# Designing an antibody Fv against secretoglobin family 1D member 1

The target is human secretoglobin family 1D member 1: VVCQALGSEITGFLLAGKPVFKFQLAKFKAPLEAVAAKMEVKKCVDTMAYEKRVLITKTLGKIAEKCDR

The starting Fv, numbered sequentially along each chain: VH: QVQLQQSGPRLVRPSQTLSLTCAISGDSLLSNLVSWSWIRQSPSRGLEWLGRTRFFPNPGNDYAVSVKSRITVNPDTSRNQFTLQLNSVTPEDTALYYCARERLGVFNPKKRYFDYWGQGTLVTVSS VL: QSALTQPASVSGSPGQSITISCTGTSSDVGGDGYVNWYQQHPDKAPKVLLYEVSKRASGVSSRFSGSKSGNTASLTISGLQAEDQADYHCSSYAGGGKMVFGGGTKLTVL

This is the structural model for those sequences.
Amino acid sequence: VVCQALGSEITGFLLAGKPVFKFQLAKFKAPLEAVAAKMEVKKCVDTMAYEKRVLITKTLGKIAEKCDR
Amino acid sequence: QVQLQQSGPRLVRPSQTLSLTCAISGDSLLSNLVSWSWIRQSPSRGLEWLGRTRFFPNPGNDYAVSVKSRITVNPDTSRNQFTLQLNSVTPEDTALYYCARERLGVFNPKKRYFDYWGQGTLVTVSS
Amino acid sequence: QSALTQPASVSGSPGQSITISCTGTSSDVGGDGYVNWYQQHPDKAPKVLLYEVSKRASGVSSRFSGSKSGNTASLTISGLQAEDQADYHCSSYAGGGKMVFGGGTKLTVL
Repeated sequence: VVCQALGSEITGFLLAGKPVFKFQLAKFKAPLEAVAAKMEVKKCVDTMAYEKRVLITKTLGKIAEKCDR
Repeated sequence: QVQLQQSGPRLVRPSQTLSLTCAISGDSLLSNLVSWSWIRQSPSRGLEWLGRTRFFPNPGNDYAVSVKSRITVNPDTSRNQFTLQLNSVTPEDTALYYCARERLGVFNPKKRYFDYWGQGTLVTVSS
Repeated sequence: QSALTQPASVSGSPGQSITISCTGTSSDVGGDGYVNWYQQHPDKAPKVLLYEVSKRASGVSSRFSGSKSGNTASLTISGLQAEDQADYHCSSYAGGGKMVFGGGTKLTVL
């Protein structure tokens, strides 16, 4: 079972551009080192072509629907 | 709580530009999984989606075919508001105009709906 | 002109059940598409009632239910009450970033 908050964070991580992603991270008020680490992982994710990131997101949606019945 | 407050002139002459502003409180233009839309309503045509501005997934605008040549929706992130401009109006543009937050579903962009609406602004286009 | 077809009006008596239809195409309502429903009382903005075909918005009574079959979605109101008298609108995503609405249905509670 995938809760909506986790699904929203994963979708933002895969698809969102940096302004939306930074805004989302700011809501957690995390230590600067944690924010920097998350931004480095986001950089790595963003090297993947956008079309592939969309495909992953759609596939996760299909998986989530089957797991939620 | 999320509130959308509309402002702008209520009377516009034919051939002029209709301009309305929607101010957002309790949320941000930059929020994940939302877009920001204008919708109008007239007795003869019902509800009609006009267009949106979005930052998720990336900055951009999308417009209805019927108004695409005349419409602009502009975000202002510093004031957390967005505007509608509709050029070259005619009496057929007389309608009740709403701004709305457009919520997107997790993992599926076809799951879209308008969960918060502004109070509405009746705009009359008349000589 | 409206992309989705709804009956112009429906009526019912208190306590009855009524159904409002919303018909589109395989590109919006049909297939793996989704439909939303909005309730609008006179002089008020629309308020989301159902989304994703059958999910109720926060605070919406279980008397409201939704379904779809083929290219037609249905909103069912059971135990009809006077305050249900309103206009009802459906919407769907039509592809290419575009949203479409039905023409609206006026519900009269007799």

All structures and binding effects described here are model predictions, not experimental findings.

## The second and third heavy loops

Q: The starting Fv has no reliable pose on the target, so its contacts are unknown. Is heavy Pro57Ser/Val106Ile an upgrade for binding?

A: No, it is a predicted downgrade, and the starting Fv remains the incumbent, the best design so far. The mutant cannot be placed reliably either, so no contacts explain the result.

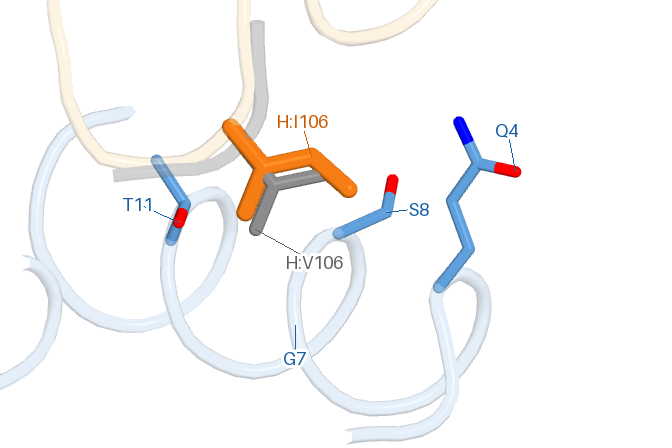
Heavy Val106Ile near target Gln4, Gly7, Ser8 and Thr11, with the old side chain gray, the new one orange and target residues blue. Throughout, dashed lines are the polar contacts of just the one model drawn; the description keeps to bonds found in a majority of the models.

Q: Again with no known contacts to go on, does heavy Val106Ile/Lys111Arg, in CDR-H3, tend to improve or spoil binding?

A: It tends to spoil predicted binding. Both mutations are conservative, and the pose stays too uncertain to suggest a cause.

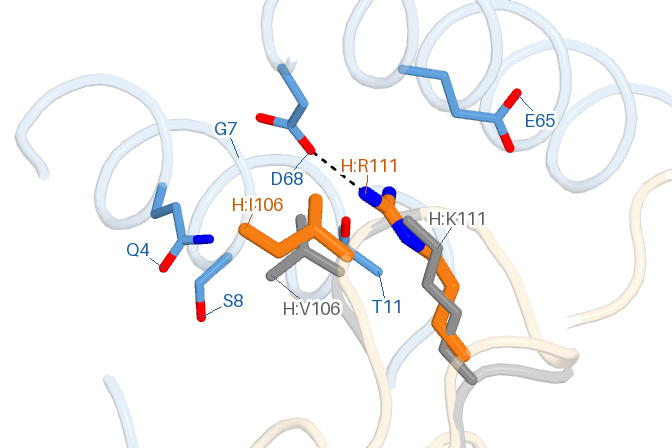
Heavy Val106Ile/Lys111Arg with target Gln4, Gly7, Ser8, Thr11, Glu65 and Asp68.

Q: Heavy Arg54 and Pro57 lie in CDR-H2, with no assignable partners. Does heavy Arg54Asn/Pro57Ser represent an improvement in binding?

A: Yes, a predicted improvement, and it becomes the incumbent. The Fv now has a credible pose, in which heavy Ser57 grazes target Tyr50 and heavy Asn54 makes no lasting contact. Shedding a bulky charge and a rigid proline may let the loop settle, but neither mutation can be credited separately.

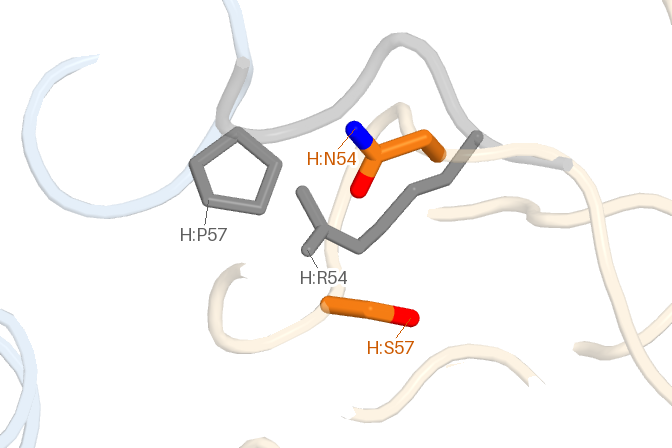
Heavy Arg54Asn/Pro57Ser, with the old binder laid onto the new pose.

Q: Heavy Lys111 has no consistent partner on the target. Is heavy Lys111Arg an upgrade over the incumbent?

A: No, it is modelled as a downgrade. Arginine finds no partner either. Elsewhere, heavy Phe55 gains packing on target Pro19, while heavy Phe56 leaves target Val20 and heavy Asn58 trades packing on target Tyr50 for a hydrogen bond to target Arg53. The cost appears indirect.

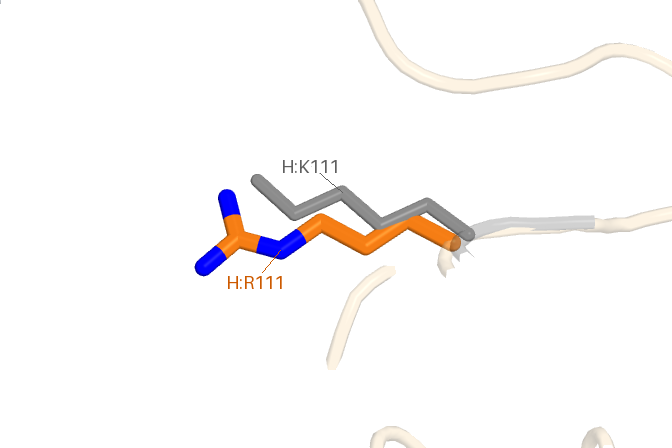
Close-up of heavy Lys111Arg.

Q: Heavy Asn58 rests against target Tyr50. Does heavy Asn58Tyr tend to improve or spoil binding?

A: It seems to do neither in the prediction, so the incumbent stays. Tyrosine keeps that packing and hydrogen-bonds to target Glu51, but the heavy Leu30 backbone loses its bond to target Gln24. Gain and loss may cancel.

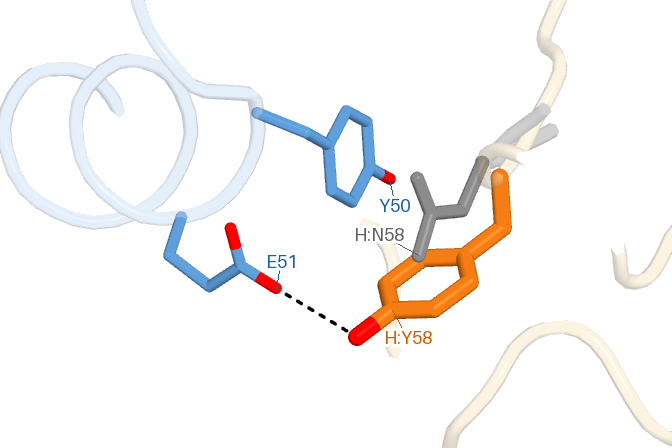
Heavy Asn58Tyr beside target Tyr50 and Glu51.

## The first heavy loop and its neighbours

Q: Heavy Asn32, in CDR-H1, hydrogen-bonds to the backbone of target Ser8 and lies against target Gln24. Does heavy Asn32Leu represent an improvement?

A: No, a predicted regression. Leucine contacts target Ser8, Gly12 and Gln24, but its side chain cannot form hydrogen bonds. Heavy Ser57 gains hydrogen bonds while heavy Leu30 and Phe56 lose contacts. Nonpolar bulk is probably a poor substitute for the amide's bond to the target backbone.

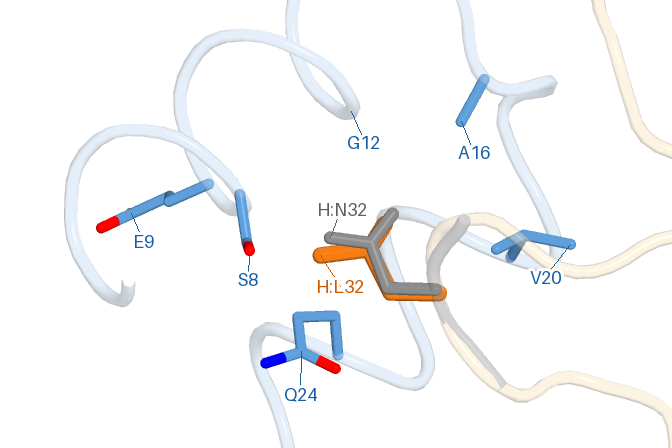
Heavy Asn32Leu among target Ser8, Gly12, Val20 and Gln24.

Q: Heavy Gly105, in CDR-H3, just brushes target Thr11. Is heavy Gly105Lys an upgrade over the incumbent?

A: No, it is a large predicted downgrade, and the Fv no longer has a dependable pose. There may be no room for a long, charged side chain, or the loop may need a backbone shape that favors glycine.

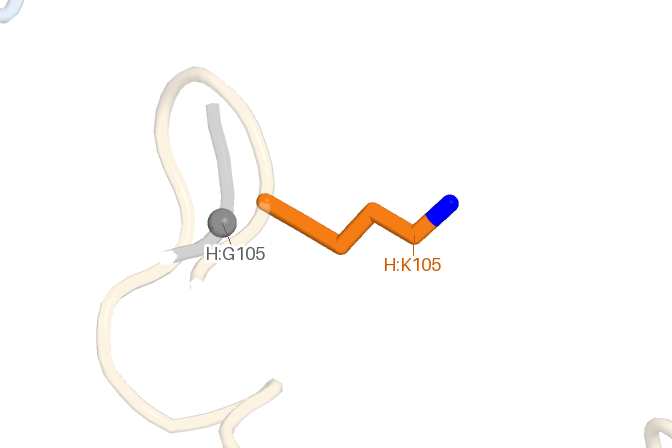
Close-up of heavy Gly105Lys.

Q: Heavy Ser31 lightly touches target Val20 and Gln24, and heavy Asn58 sits against target Tyr50. Does heavy Ser31Val/Asn58Tyr tend to improve or spoil binding?

A: Neither, it seems: predicted binding is about level, and the pair is set aside. Valine only skims target Val20, Phe23 and Gln24, probably too lightly to matter. As before, tyrosine bonds to target Glu51 while heavy Leu30 loses its backbone bond to target Gln24.

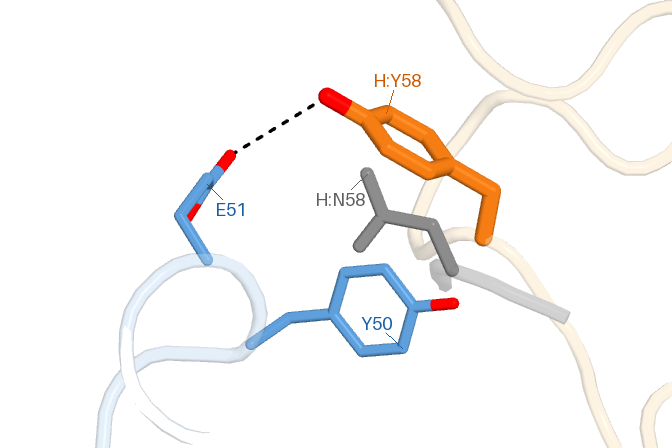
Heavy Asn58Tyr with target Tyr50 and Glu51.

## The light loops alongside CDR-H2 and CDR-H3

Q: Heavy Val106 lies against target Gly7 and Ser8, while light Gly96, in CDR-L3, has no stable contact. Does heavy Val106Ile/light Gly96Asn represent an improvement?

A: No, a computed regression. Isoleucine additionally reaches target Gln4, and light Asn96 stays unengaged. Heavy Asn32 and Ser57 gain hydrogen bonds, but heavy Pro109 comes off target Leu15 and heavy Phe56 off target Val20. Lost hydrophobic packing may be the cost, though neither mutation can be singled out.

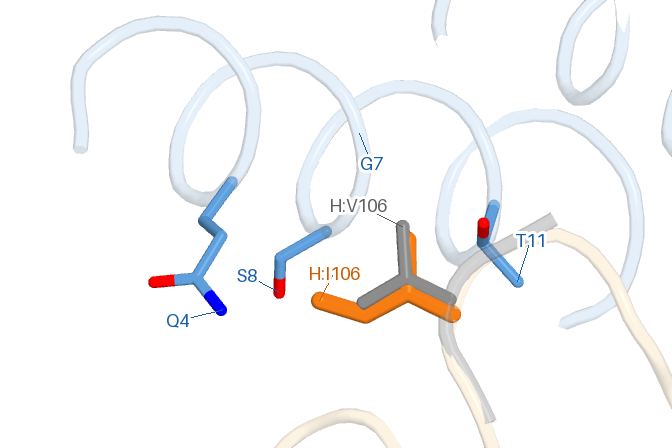
Heavy Val106Ile beside target Gln4, Gly7, Ser8 and Thr11.

Q: Heavy Asn58 contacts target Tyr50, and light Gly96 still has no partner. Is heavy Asn58Pro/light Gly96Asn an upgrade over the incumbent?

A: Yes, it is a predicted upgrade, and both mutations are carried forward. Proline only grazes target Tyr50 and Arg53, and light Asn96 makes no steady contact. Heavy Ser57, however, now hydrogen-bonds to target Asp46 and, through its backbone, to target Arg53 and the target Leu15 backbone. Heavy Leu30 and Phe56 give up some contacts. Proline may stiffen CDR-H2 in a useful shape, but its effect is not isolated.

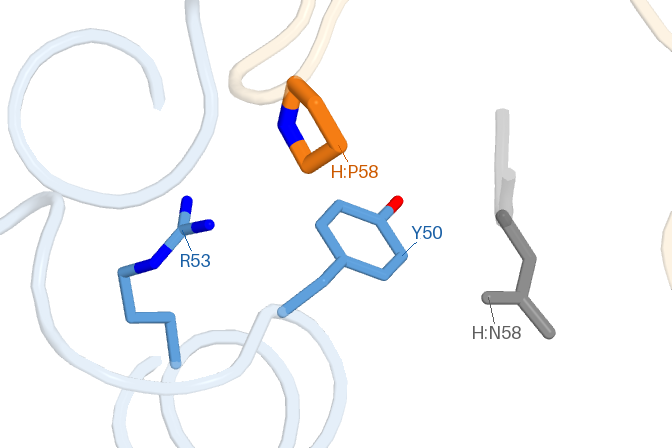
Heavy Asn58Pro near target Tyr50 and Arg53, with the old binder laid onto the new pose.

Q: Heavy Val106 touches target Gly7 and Ser8, and heavy Lys110 sits near the likewise positive target Lys58. Does heavy Val106Ile/Lys110Phe tend to improve or spoil binding?

A: It seems to do neither in the model, and is not kept. Isoleucine adds target Gln4, and phenylalanine lies against target Val54 and Lys58. Any benefit may be offset by shuffled CDR-H1 contacts and other shifts in the pose.

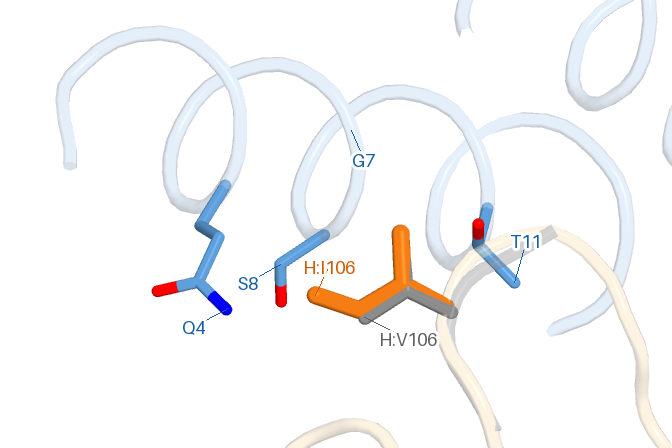
Heavy Val106Ile facing target Gln4, Gly7, Ser8 and Thr11.

Q: Light Gly33, in CDR-L1, has no regular contact, and heavy Val106 still meets target Gly7 and Ser8. Does heavy Val106Ile/light Gly33Asn represent an improvement?

A: No, predicted binding is neither better nor worse, and the incumbent stands. Isoleucine again reaches target Gln4, while light Asn33 finds no partner. Heavy Asn32 gains contacts, and light Asp32 forms a salt bridge with target Lys58. The contacts do not explain why these additions bring no benefit.

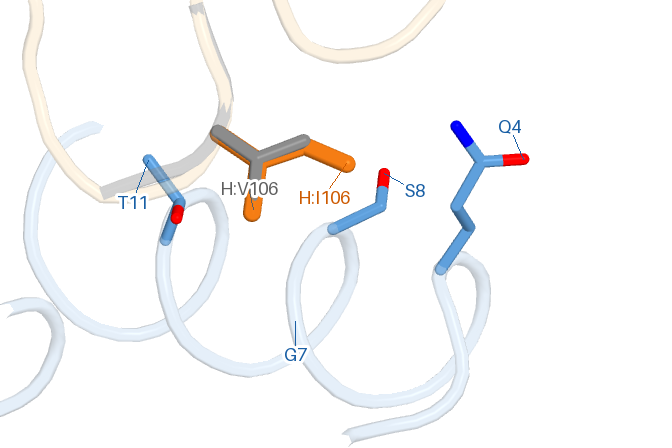
Heavy Val106Ile with target Gln4, Gly7, Ser8 and Thr11.

## The heavy loops around target Phe23, Tyr50 and Lys58

Q: Heavy Leu30 packs against target Val20 and Phe23, and heavy Ser57 hydrogen-bonds to target Leu15, Asp46 and Arg53. Is heavy Leu30Met/Ser57Lys an upgrade?

A: No, it is an expected downgrade. Methionine contacts target Pro19 and Phe23, with a backbone bond to target Gln24. Lysine trades the serine's bonds for packing on target Tyr50, and heavy Phe56 gains contacts. A poorer fit for methionine or a positive charge near target Arg53 could be responsible.

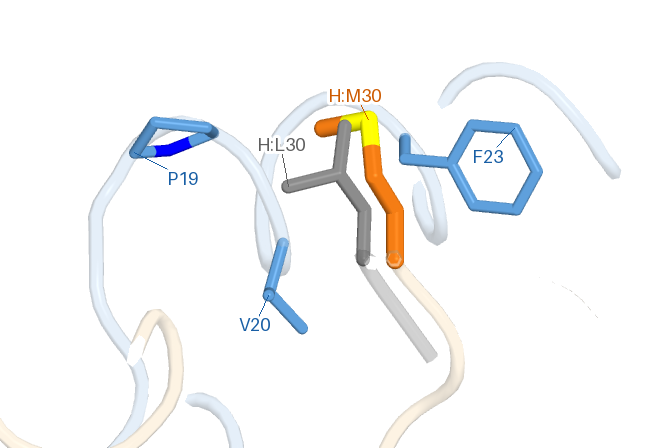
Heavy Leu30Met beside target Pro19, Val20 and Phe23.

Q: Heavy Lys110 remains close to target Lys58. Does heavy Lys110Glu tend to improve or spoil binding?

A: It tends to improve predicted binding, and this design becomes the incumbent. Glutamate forms a salt bridge with target Lys58, with no contacts gained or lost elsewhere. Turning repulsion into attraction is the likely reason. The level result of the design carrying phenylalanine here hints that merely removing the charge is not enough.

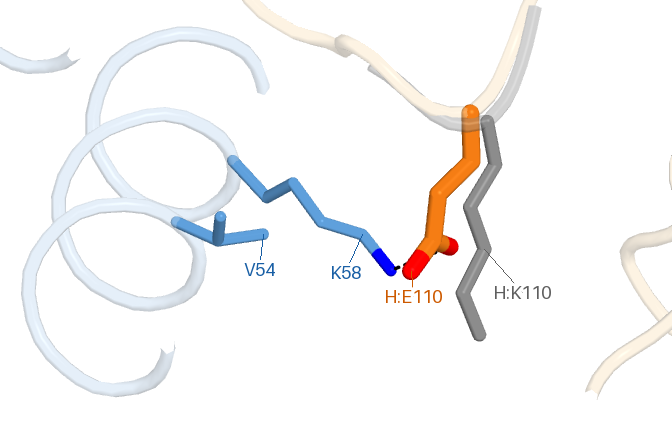
Heavy Lys110Glu with target Val54 and Lys58.

Q: Heavy Ser57 holds its hydrogen bonds to target Leu15, Asp46 and Arg53. Does heavy Ser57Pro, which restores the starting residue, represent an improvement?

A: No, modelled binding is neither better nor worse, and serine stays. Proline loses those bonds and only brushes target Tyr50, and heavy Leu30 and Phe107 shed some packing. Meanwhile heavy Phe56 settles onto target Leu15, Ala16 and Val20, so the loop can apparently exchange polar contacts for hydrophobic ones.

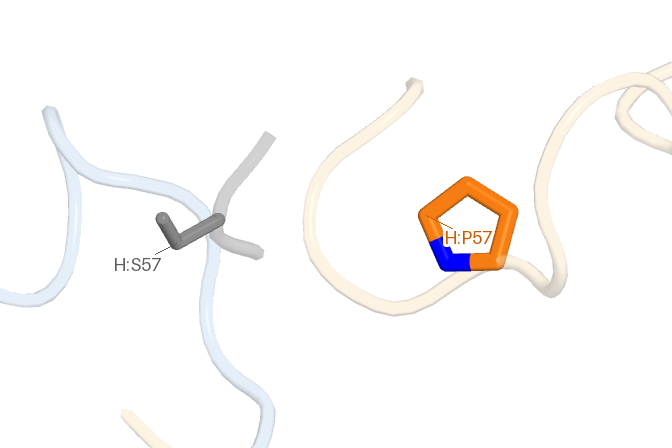
Heavy Ser57Pro, with the old binder superimposed on the new pose.

Q: Heavy Ser57 has those same bonds, while light Val29, in CDR-L1, has no lasting target contact. Is heavy Ser57Pro/light Val29Ile an upgrade over the incumbent?

A: No, it is a predicted sideways move and is not adopted. Proline again skims target Tyr50, and isoleucine stays unengaged. New packing by heavy Phe55 on target Pro19, and by heavy Phe56 on target Gly12 and Ala16, may compensate for the lost bonds.

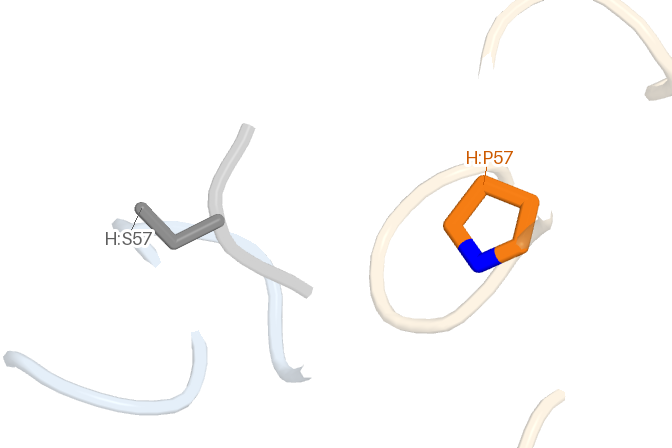
Heavy Ser57Pro, with the old binder overlaid on the new pose.

## The heavy loops along target Gln4 to Gln24

Q: Heavy Asn32 bonds to the target Ser8 backbone and touches target Gln24, while light Val29 has no partner. Does heavy Asn32Ala/light Val29Asp tend to improve or spoil binding?

A: It tends to spoil computed binding. Alanine scarcely reaches target Val20 and Gln24, aspartate makes no stable contact, and heavy Val106 leaves target Ser8. New backbone bonds from heavy Phe56 and Phe107 do not rescue the design. As with leucine, the missing amide is a plausible cause, although the light mutation may contribute.

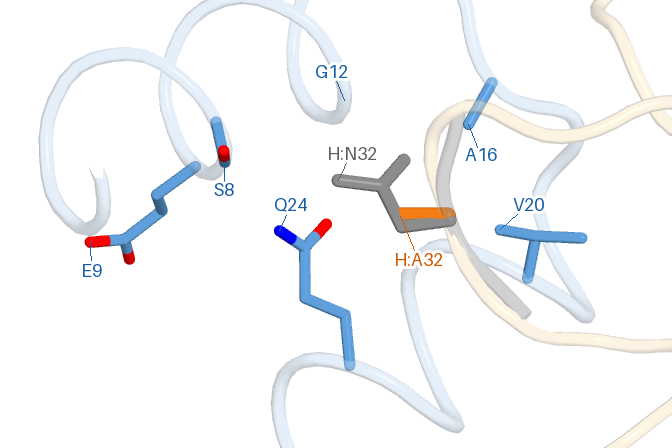
Heavy Asn32Ala among target Ser8, Gly12, Val20 and Gln24.

Q: Heavy Leu30 rests on target Val20 and Phe23. Does heavy Leu30Phe represent an improvement?

A: No, a predicted regression. The ring keeps both partners and adds target Pro19, while heavy Phe56 gains packing and heavy Ser57 loses its hydrogen bonds. Losing those bonds is tolerated in heavy Ser57Pro, so the likelier problem is a bulky ring altering how the Fv sits.

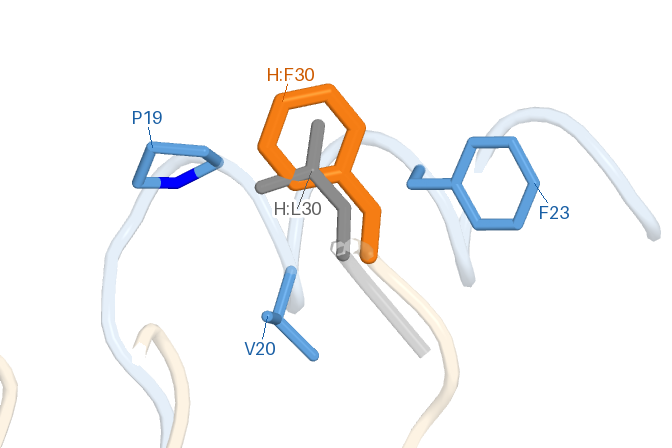
Heavy Leu30Phe beside target Pro19, Val20 and Phe23.

Q: Heavy Pro58 grazes target Arg53, and heavy Val106 lies against target Gly7 and Ser8. Is heavy Pro58Arg/Val106Tyr an upgrade over the incumbent?

A: No, it is a modelled downgrade. Arginine leans on target Tyr50, and tyrosine contacts target Gln4 and Gly7 but loses target Ser8. CDR-H2 gains other contacts, while heavy Leu30 leaves target Val20. Lost loop rigidity or an oversized ring against the target helix could each be the cause.

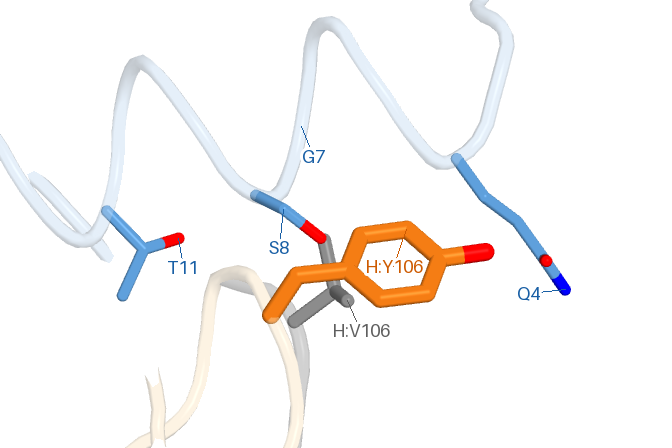
Heavy Val106Tyr with target Gln4, Gly7, Ser8 and Thr11.

## The whole interface

The best design carries heavy Arg54Asn/Pro57Ser/Asn58Pro/Lys110Glu and light Gly96Asn. It is predicted to bind far better than the starting Fv, and its interface is modelled with moderate confidence.

Its sequence: VH: QVQLQQSGPRLVRPSQTLSLTCAISGDSLLSNLVSWSWIRQSPSRGLEWLGRTNFFSPPGNDYAVSVKSRITVNPDTSRNQFTLQLNSVTPEDTALYYCARERLGVFNPEKRYFDYWGQGTLVTVSS VL: QSALTQPASVSGSPGQSITISCTGTSSDVGGDGYVNWYQQHPDKAPKVLLYEVSKRASGVSSRFSGSKSGNTASLTISGLQAEDQADYHCSSYAGNGKMVFGGGTKLTVL

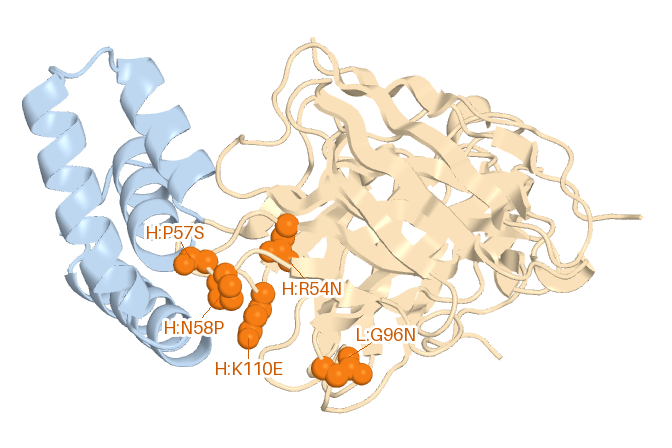
The final complex, with the target pale blue, the binder pale orange and side chains that differ from the start as orange spheres.

The predictions favor an interface carried by the heavy chain. In CDR-H3, aromatic heavy Phe107 lies against target Val2, Gly7, Ile10, Leu60 and Gly61, and its backbone bonds to target Thr11. Heavy Pro109 covers target Leu15 and Val54, and heavy Asn108 meets target Lys58, although no mutation tests these three positions. The clearest preference is for an acidic side chain at heavy 110, opposite target Lys58. Compact valine suffices at heavy 106, against target Gly7 and Ser8, where no design with a larger residue comes out ahead.

In CDR-H1, the predictions favor leucine at heavy 30, on target Val20 and Phe23, and a hydrogen-bonding amide at heavy 32, facing the target Ser8 backbone. Heavy Ser28 and Leu33 add packing on either side.

In CDR-H2, aromatic heavy Phe55 and Phe56 rest on target Val20 and Tyr50 respectively, and the former pairs backbone to backbone with target Gly17. Heavy 57 accepts serine or proline. Heavy Asn54 and Pro58, like light Asn96, are favored only as members of paired mutations.

The predictions argue against lysine in place of heavy Gly105 above all, and also against a positive charge at heavy 110, arginine at heavy 111, phenylalanine at heavy 30 and a nonpolar side chain at heavy 32. On this target, they reward matched charge and a preserved loop fit more than added bulk or extra contacts.